User: What chemical problem does this site on the META domain-containing protein from Ideonella pose for a nanobody?

Expert: Its strands and loops mix charged arginines with greasy methionines and glycines that leave the backbone exposed. A binder has to cover the nonpolar parts while giving the polar groups partners to replace water. Structures and outcomes here are model predictions, with no binding measured.

User: Here are the sequences, numbered sequentially rather than by an antibody scheme.

Target: MEHRPLRGTYWKVVELGGAKVAVSDRVQEPHLNFSASELRVSGSSGCNRLMGSFEHQGAALKFGPLAGTRMACLEPALASQEQQIFTQLQRVRSYRIHGDDLALLDATGQVSLKLQSVMLR

Starting nanobody: QVQLQESGGGLVQAGGSLRLSCAASGSLFGGMMVGWYRQAPGKQRELVAVIFGDGTFYADSVKGRFTISRDNAKNTVYLQMDSLRPEDTAVYYCNAVDMVIVGDDYWGQGTQVTVSS

Modelled complex:
Amino acid sequence: MEHRPLRGTYWKVVELGGAKVAVSDRVQEPHLNFSASELRVSGSSGCNRLMGSFEHQGAALKFGPLAGTRMACLEPALASQEQQIFTQLQRVRSYRIHGDDLALLDATGQVSLKLQSVMLR
Amino acid sequence: QVQLQESGGGLVQAGGSLRLSCAASGSLFGGMMVGWYRQAPGKQRELVAVIFGDGTFYADSVKGRFTISRDNAKNTVYLQMDSLRPEDTAVYYCNAVDMVIVGDDYWGQGTQVTVSS
């Protein structure tokens, strides 16, 4: 089975803390991109862009400081989800990829986020 | 506490250039995310550009025309705006986010940019 690389892949967030992410036509889908050439992560938390750094060695993965832009997030469920994305990312210590599926894991090995690769044009 | 002061706004003809500055006092920008936002009359405030560490992001409407940069020695962030268009007319605001102190962010008072055709 061929696995997608962590870096250089568009990763759509599909689960957060064991629950499916909410979708809305009014905001961008939550997603992550790990730069193929530099130790930078970027993406969307829905209402806002997120940016930061990461460390990566084998299956070990840890995010450095992460920040989000300050666009208004008027729907309470989306605002709560946005904050949970930042909280869960800070807990990540490792990852696993199986085919098109990415799991980001905390220090206890529990899944913090599940993501799926999306082929972008 | 950080205080932000924007400068460099003004009136310019379409196709012209301006450089906005956001100077911080009271504390260094350090590891903060700094962004430029703009608000035109009757519209919601929108993100223009952001810098965080070595990373940058630009709104699609300004990519290739605007450049955000940071001068840590001067504790200042710049927005170089080239090839200006009338639709770039807005009040431009600087924002800094301090991730060390949860929930704290800082906004400037804004600087008017007006692009005439």

What does G55A+D105L do, in the nanobody's CDR2 and CDR3?

Expert: The start has no reliable placement on the target, so neither residue has known partners. This variant scores below it and is also unplaced, leaving no contacts to explain why.

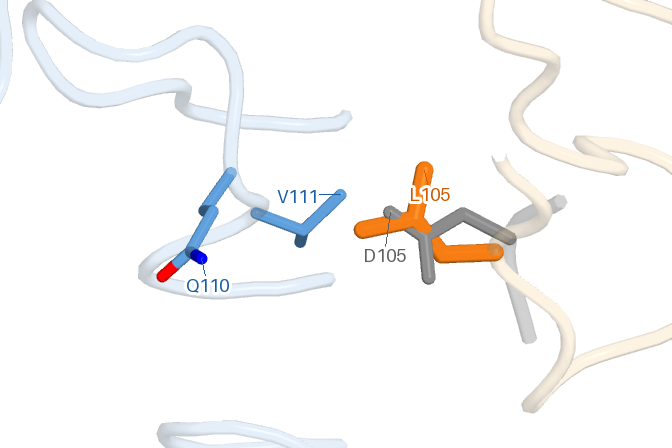
D105L near target Gln110 and Val111, with the old binder overlaid on the new pose (old side chain gray, new orange, target residues blue). Each close-up shows one of several predicted models, with close polar atoms joined by dashes; the text goes by what most predictions agree on, which may be fewer bonds.

User: What about V50T+F52Y+F57D, all in CDR2?

Expert: These positions also lack established contacts. The combination is expected to hurt, and the binding mode stays uncertain.

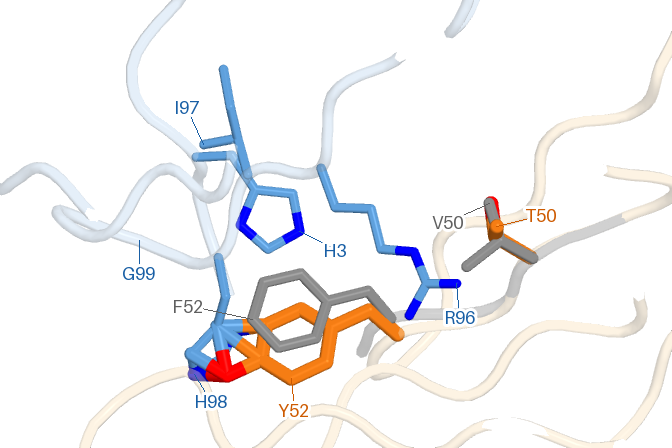
F52Y and V50T near target Arg96, Ile97 and His98, with the old binder overlaid on the new pose.

User: And F52Y+F57M+D105V?

Expert: Two CDR2 rings and a CDR3 acid change, none with known partners. The modelled interaction gets weaker, with no dependable pose to interpret.

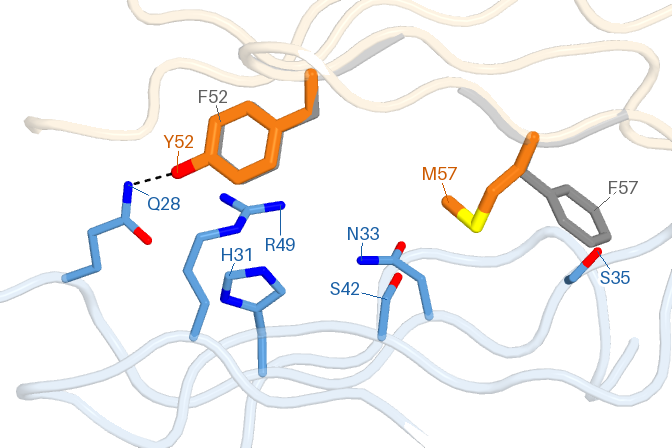
F52Y and F57M near target His31, Asn33 and Arg49, with the old binder overlaid on the new pose.

User: How does M33F+V97D fare?

Expert: It puts a ring in CDR1 and a charge in CDR3, again without starting contacts to judge from. It scores below the start and finds no convincing placement.

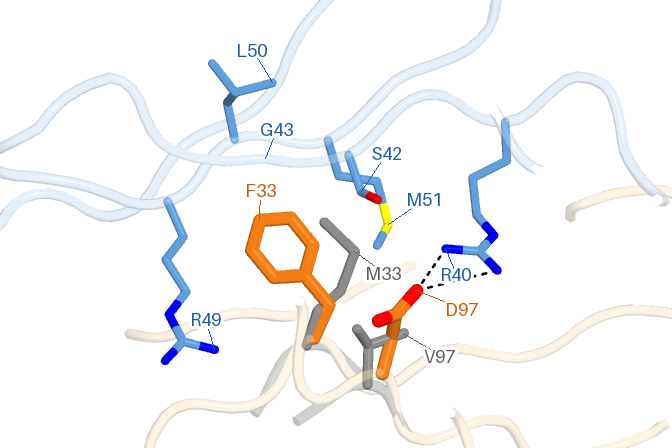
M33F and V97D near target Arg40, Arg49 and Met51, with the old binder overlaid on the new pose.

User: What about F52Y alone?

Expert: Adding a hydroxyl to the nanobody's unplaced Phe52 is predicted to improve binding, and this becomes the working design. A pose emerges: Tyr52 lies against target Met51, Gly52 and Ala67, and its backbone hydrogen-bonds to target Arg40. Its hydroxyl bonds to the backbone of target Pro65, probably fixing the ring in place. In the earlier combinations, the accompanying mutations presumably cancelled this benefit.

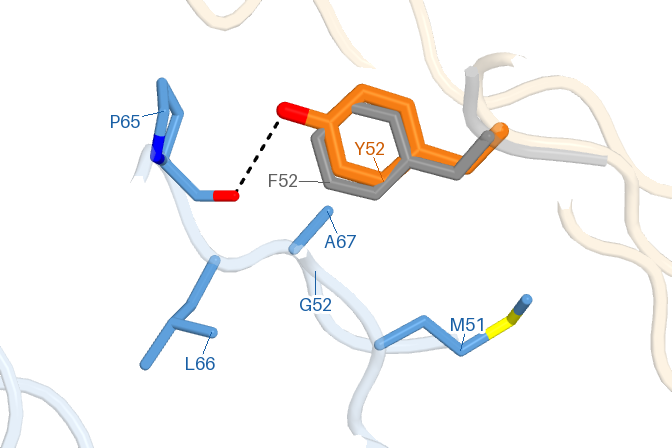
F52Y beside target Met51, Gly52, Pro65 and Ala67.

User: From there, what does G55F+D105L do?

Expert: Nanobody Gly55 grazes target Arg40 and Met51, while Asp105 forms a salt bridge with target Arg70. The variant scores far below the working design and loses its defined pose. Leucine cannot pair with a charge, a plausible cause, though the new ring may contribute.

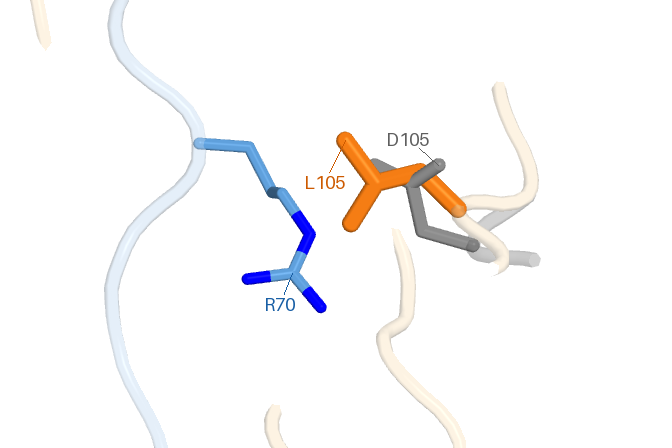
D105L beside target Arg70, with the variant overlaid on the earlier pose.

User: And G55E+F57Y+N95Y?

Expert: Besides Gly55, this replaces nanobody Phe57, which rests on target Arg49, and Asn95, which rests on target Arg70. The modelled interaction gets much weaker, and placement becomes unreliable. Tyrosine may crowd position 95, or glutamate may be poorly accommodated at 55.

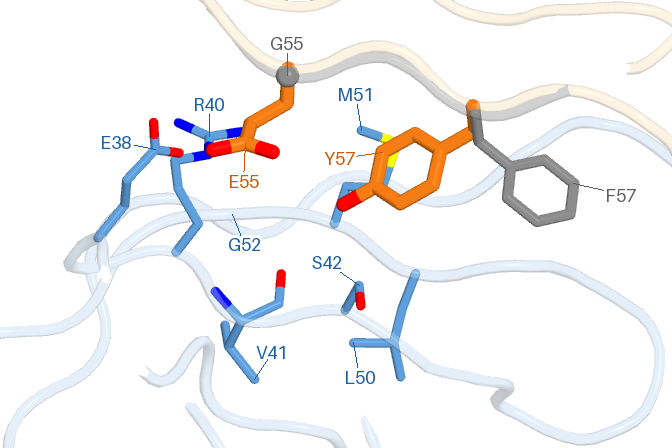
F57Y and G55E near target Glu38, Arg40 and Met51, with the variant overlaid on the earlier pose.

User: What happens with Y52F+T56F+F57H?

Expert: Nanobody Tyr52 bonds to target Pro65, Thr56 brushes target Met51, and Phe57 meets target Arg49. Replacing them is expected to hurt badly, and no firm pose survives. Losing the hydroxyl could be enough, although the other mutations are not tested separately.

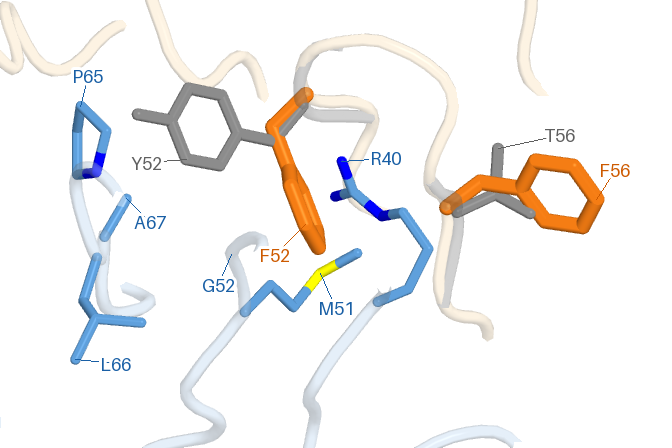
Y52F and T56F near target Met51, Gly52 and Pro65, with the variant overlaid on the earlier pose.

User: How about Y52I by itself?

Expert: It replaces the ring lying on target Met51, Gly52 and Ala67 with a branched hydrocarbon. This is predicted to impair binding severely, leaving the pose uncertain. Isoleucine has neither the flat face nor the hydroxyl, so hydrophobicity alone seems insufficient.

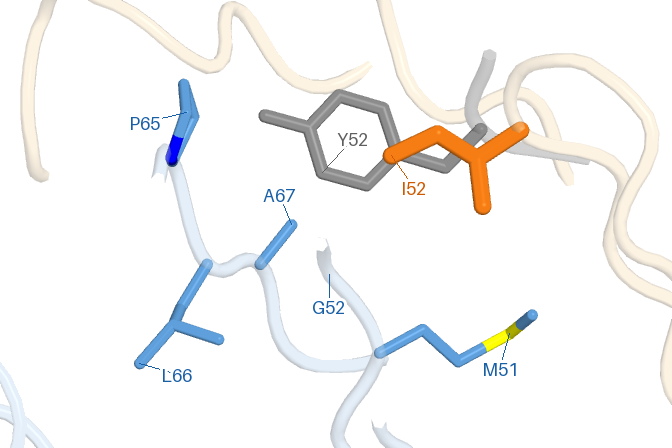
Y52I beside target Met51, Gly52, Pro65 and Ala67.

User: And Y52Q+D54Q+F57Y?

Expert: Alongside nanobody Tyr52 and Phe57, with the contacts just described, this changes Asp54, which skims target Arg40. It scores below the working design and cannot be placed reliably. Glutamine can hydrogen-bond, but probably lacks tyrosine's reach and packing surface.

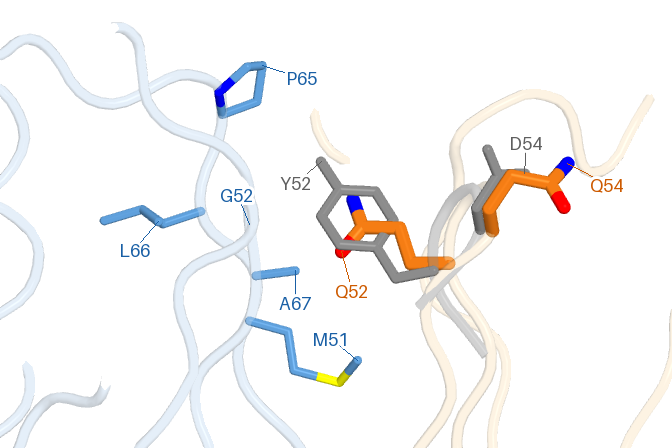
Y52Q and D54Q near target Met51, Pro65 and Ala67, with the variant overlaid on the earlier pose.

User: What does G55M+F57Y+M99S do?

Expert: Nanobody Gly55 has only glancing contact with target Arg40 and Met51, as does Met99 with target Leu66 and Ala67; Phe57 sits on target Arg49. The modelled interaction gets much stronger, making this the working design.

Met55 now nestles against target Arg40, Met51 and Gly52, Tyr57 keeps the Arg49 contact, and Ser99 touches lightly. With target Arg40, nanobody Asp54 gains a salt bridge while Tyr52 loses its backbone bond. A flexible chain filling space at 55 is a plausible explanation, but the mutations share the credit.

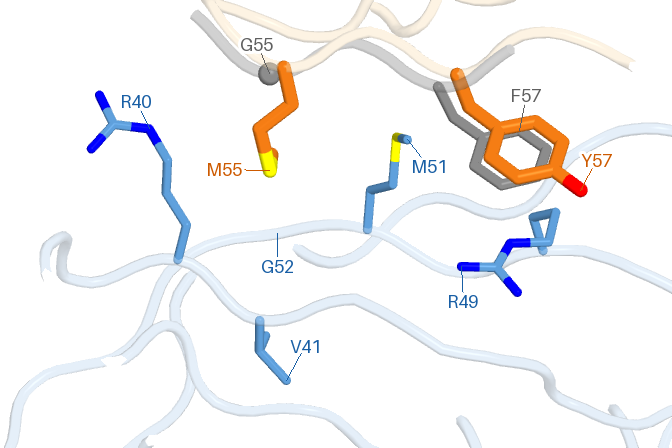
G55M and F57Y beside target Arg40, Arg49, Met51 and Gly52.

User: What about Y52G+Y57G+N95Q?

Expert: It strips the nanobody's rings from target Met51 and Arg49 and lengthens Asn95, which touches target Arg70. The result scores far below the working design, without a trustworthy pose. The glycines probably remove too much packing and loosen CDR2.

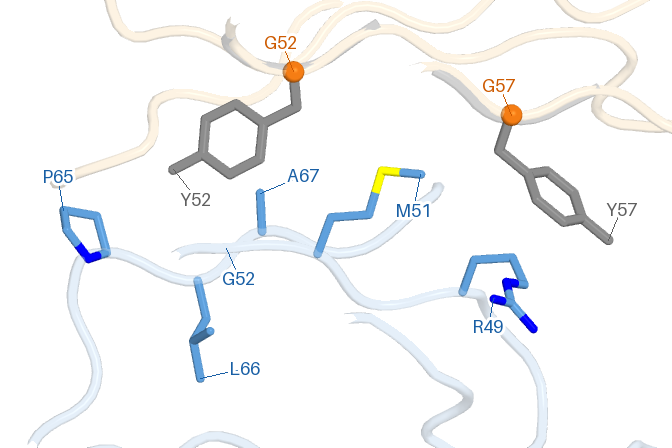
Y52G and Y57G near target Arg49, Met51 and Pro65, with the variant overlaid on the earlier pose.

User: And N95I+D105N?

Expert: Both nanobody residues contact target Arg70, Asp105 through its salt bridge. The pair is expected to hurt greatly, and the pose becomes doubtful. Asparagine keeps aspartate's shape without its charge, suggesting that the charge matters, though Ile95 could also be responsible.

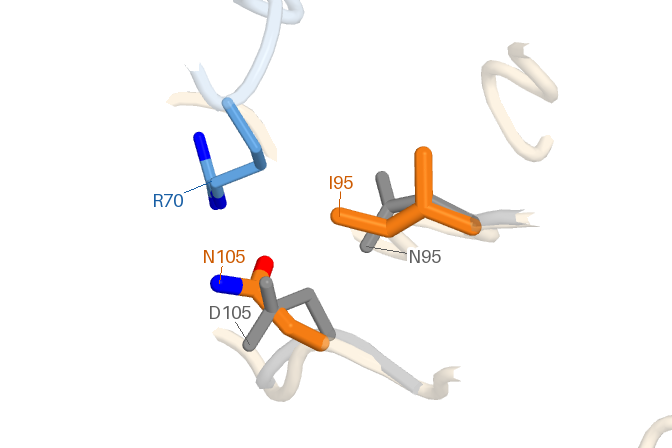
D105N and N95I beside target Arg70, with the variant overlaid on the earlier pose.

User: How does G53L+V97I fare?

Expert: Nanobody Gly53 has no consistent partner, and Val97 leans on target Arg70. This variant is predicted to improve binding and is carried forward. Leu53 reaches target Arg40 and Gly52, while Ile97 stays on Arg70. The added CDR2 packing may explain the gain, but neither mutation is isolated.

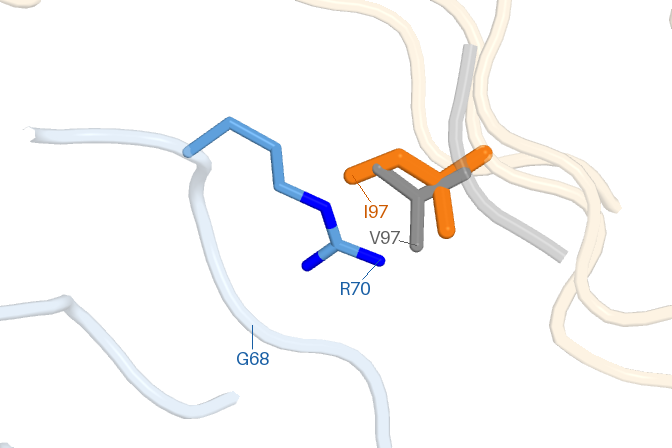
V97I beside target Gly68 and Arg70.

User: What about D54Y+I97T+D98A?

Expert: Nanobody Asp54 pairs with target Arg40 but also lies near the like-charged target Glu38. Ile97 touches target Arg70, and Asp98 has no lasting contact. The variant scores above the working design and replaces it.

Tyr54 has no stable partner, Thr97 stays on target Arg70, and Ala98 grazes target Ala67 and Arg70. Nanobody Leu53 gains a backbone hydrogen bond to target Arg40 and packing on target Ser53, and Asn95 settles against Arg70. Relieving the repulsion and reseating CDR2 may outweigh the lost salt bridge.

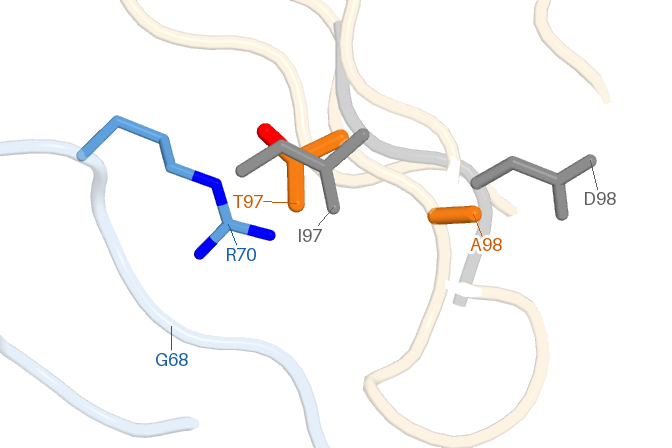
I97T and D98A beside target Gly68 and Arg70.

User: And L53F+Y57V+T97P?

Expert: Nanobody Leu53 contacts target Arg40, Gly52 and Ser53, Tyr57 covers target Arg49 and Met51, and Thr97 meets target Arg70. The modelled interaction gets far weaker, with no clear pose. Phenylalanine may be too bulky, valine too short, or proline disruptive to the CDR3 backbone.

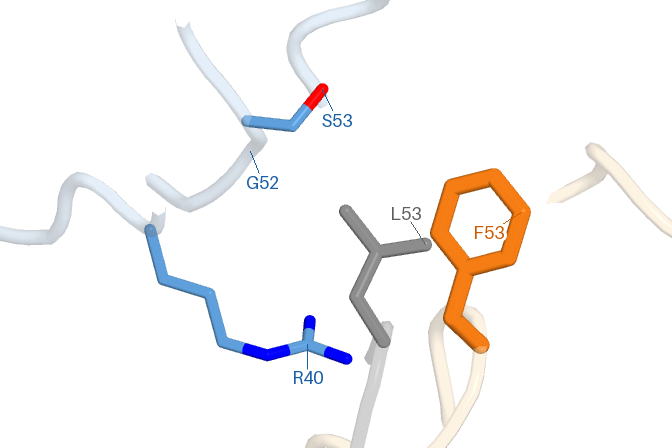
L53F beside target Arg40, Gly52 and Ser53.

User: What does G30S+M33F+T97V do?

Expert: Nanobody Gly30 makes no regular contact, Met33 lies across target Met51, Ala67, Gly68 and Thr69, and Thr97 touches target Arg70. The variant is predicted to impair binding sharply.

Each new residue keeps its predecessor's partners, and nanobody Tyr37 gains packing on target Met71. However, Leu53 loses its bond to target Arg40 and its packing on target Gly52 and Ser53. Valine already occupied 97 in earlier working designs, so the rigid Phe33 shifting CDR2 is a reasonable but unproven suspect.

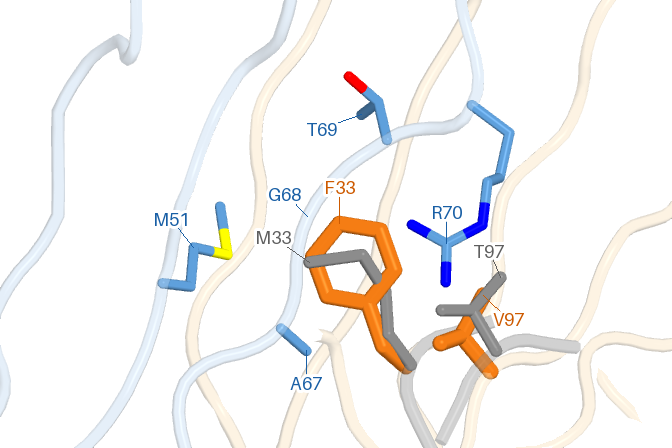
M33F and T97V beside target Met51, Ala67, Thr69 and Arg70.

User: Which design is best overall?

Expert: The one carrying F52Y+G53L+D54Y+G55M+F57Y+V97T+D98A+M99S scores far above the start and has a confidently predicted interface.

Its sequence: QVQLQESGGGLVQAGGSLRLSCAASGSLFGGMMVGWYRQAPGKQRELVAVIYLYMTYYADSVKGRFTISRDNAKNTVYLQMDSLRPEDTAVYYCNATASVIVGDDYWGQGTQVTVSS

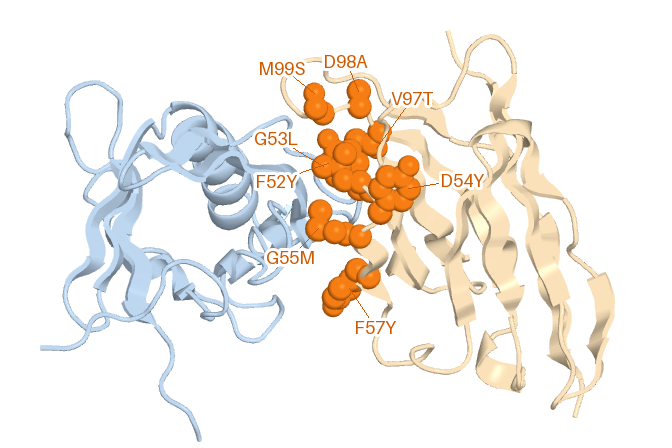
The final complex, with the target pale blue, the nanobody pale orange and side chains differing from the start as orange spheres.

User: What does this target want from a binder?

Expert: The predictions most clearly favor tyrosine at nanobody position 52, with its ring on target Met51 and its hydroxyl reaching the target's Pro65 backbone. Around it, they favor aliphatic Leu53 and Met55 against target Arg40 and Gly52, an aromatic at 57 on target Arg49, and flexible Met33 over the target loop from Ala67 to Thr69.

Target Arg70 is the other focus. The nanobody surrounds it with acidic Asp105, compact Asn95 and Thr97, and framework Tyr37 and Trp107. Nanobody Val100 adds a backbone hydrogen bond to target Leu66 and packs on target Phe86, while Ile101 meets target Gln90, though no variant probes these two positions.

The predictions argue against replacing nanobody Tyr52. On evidence from combined mutations only, they also disfavor neutralizing Asp105, enlarging Asn95, shrinking the ring at 57, and placing phenylalanine at 33, 53 or 55.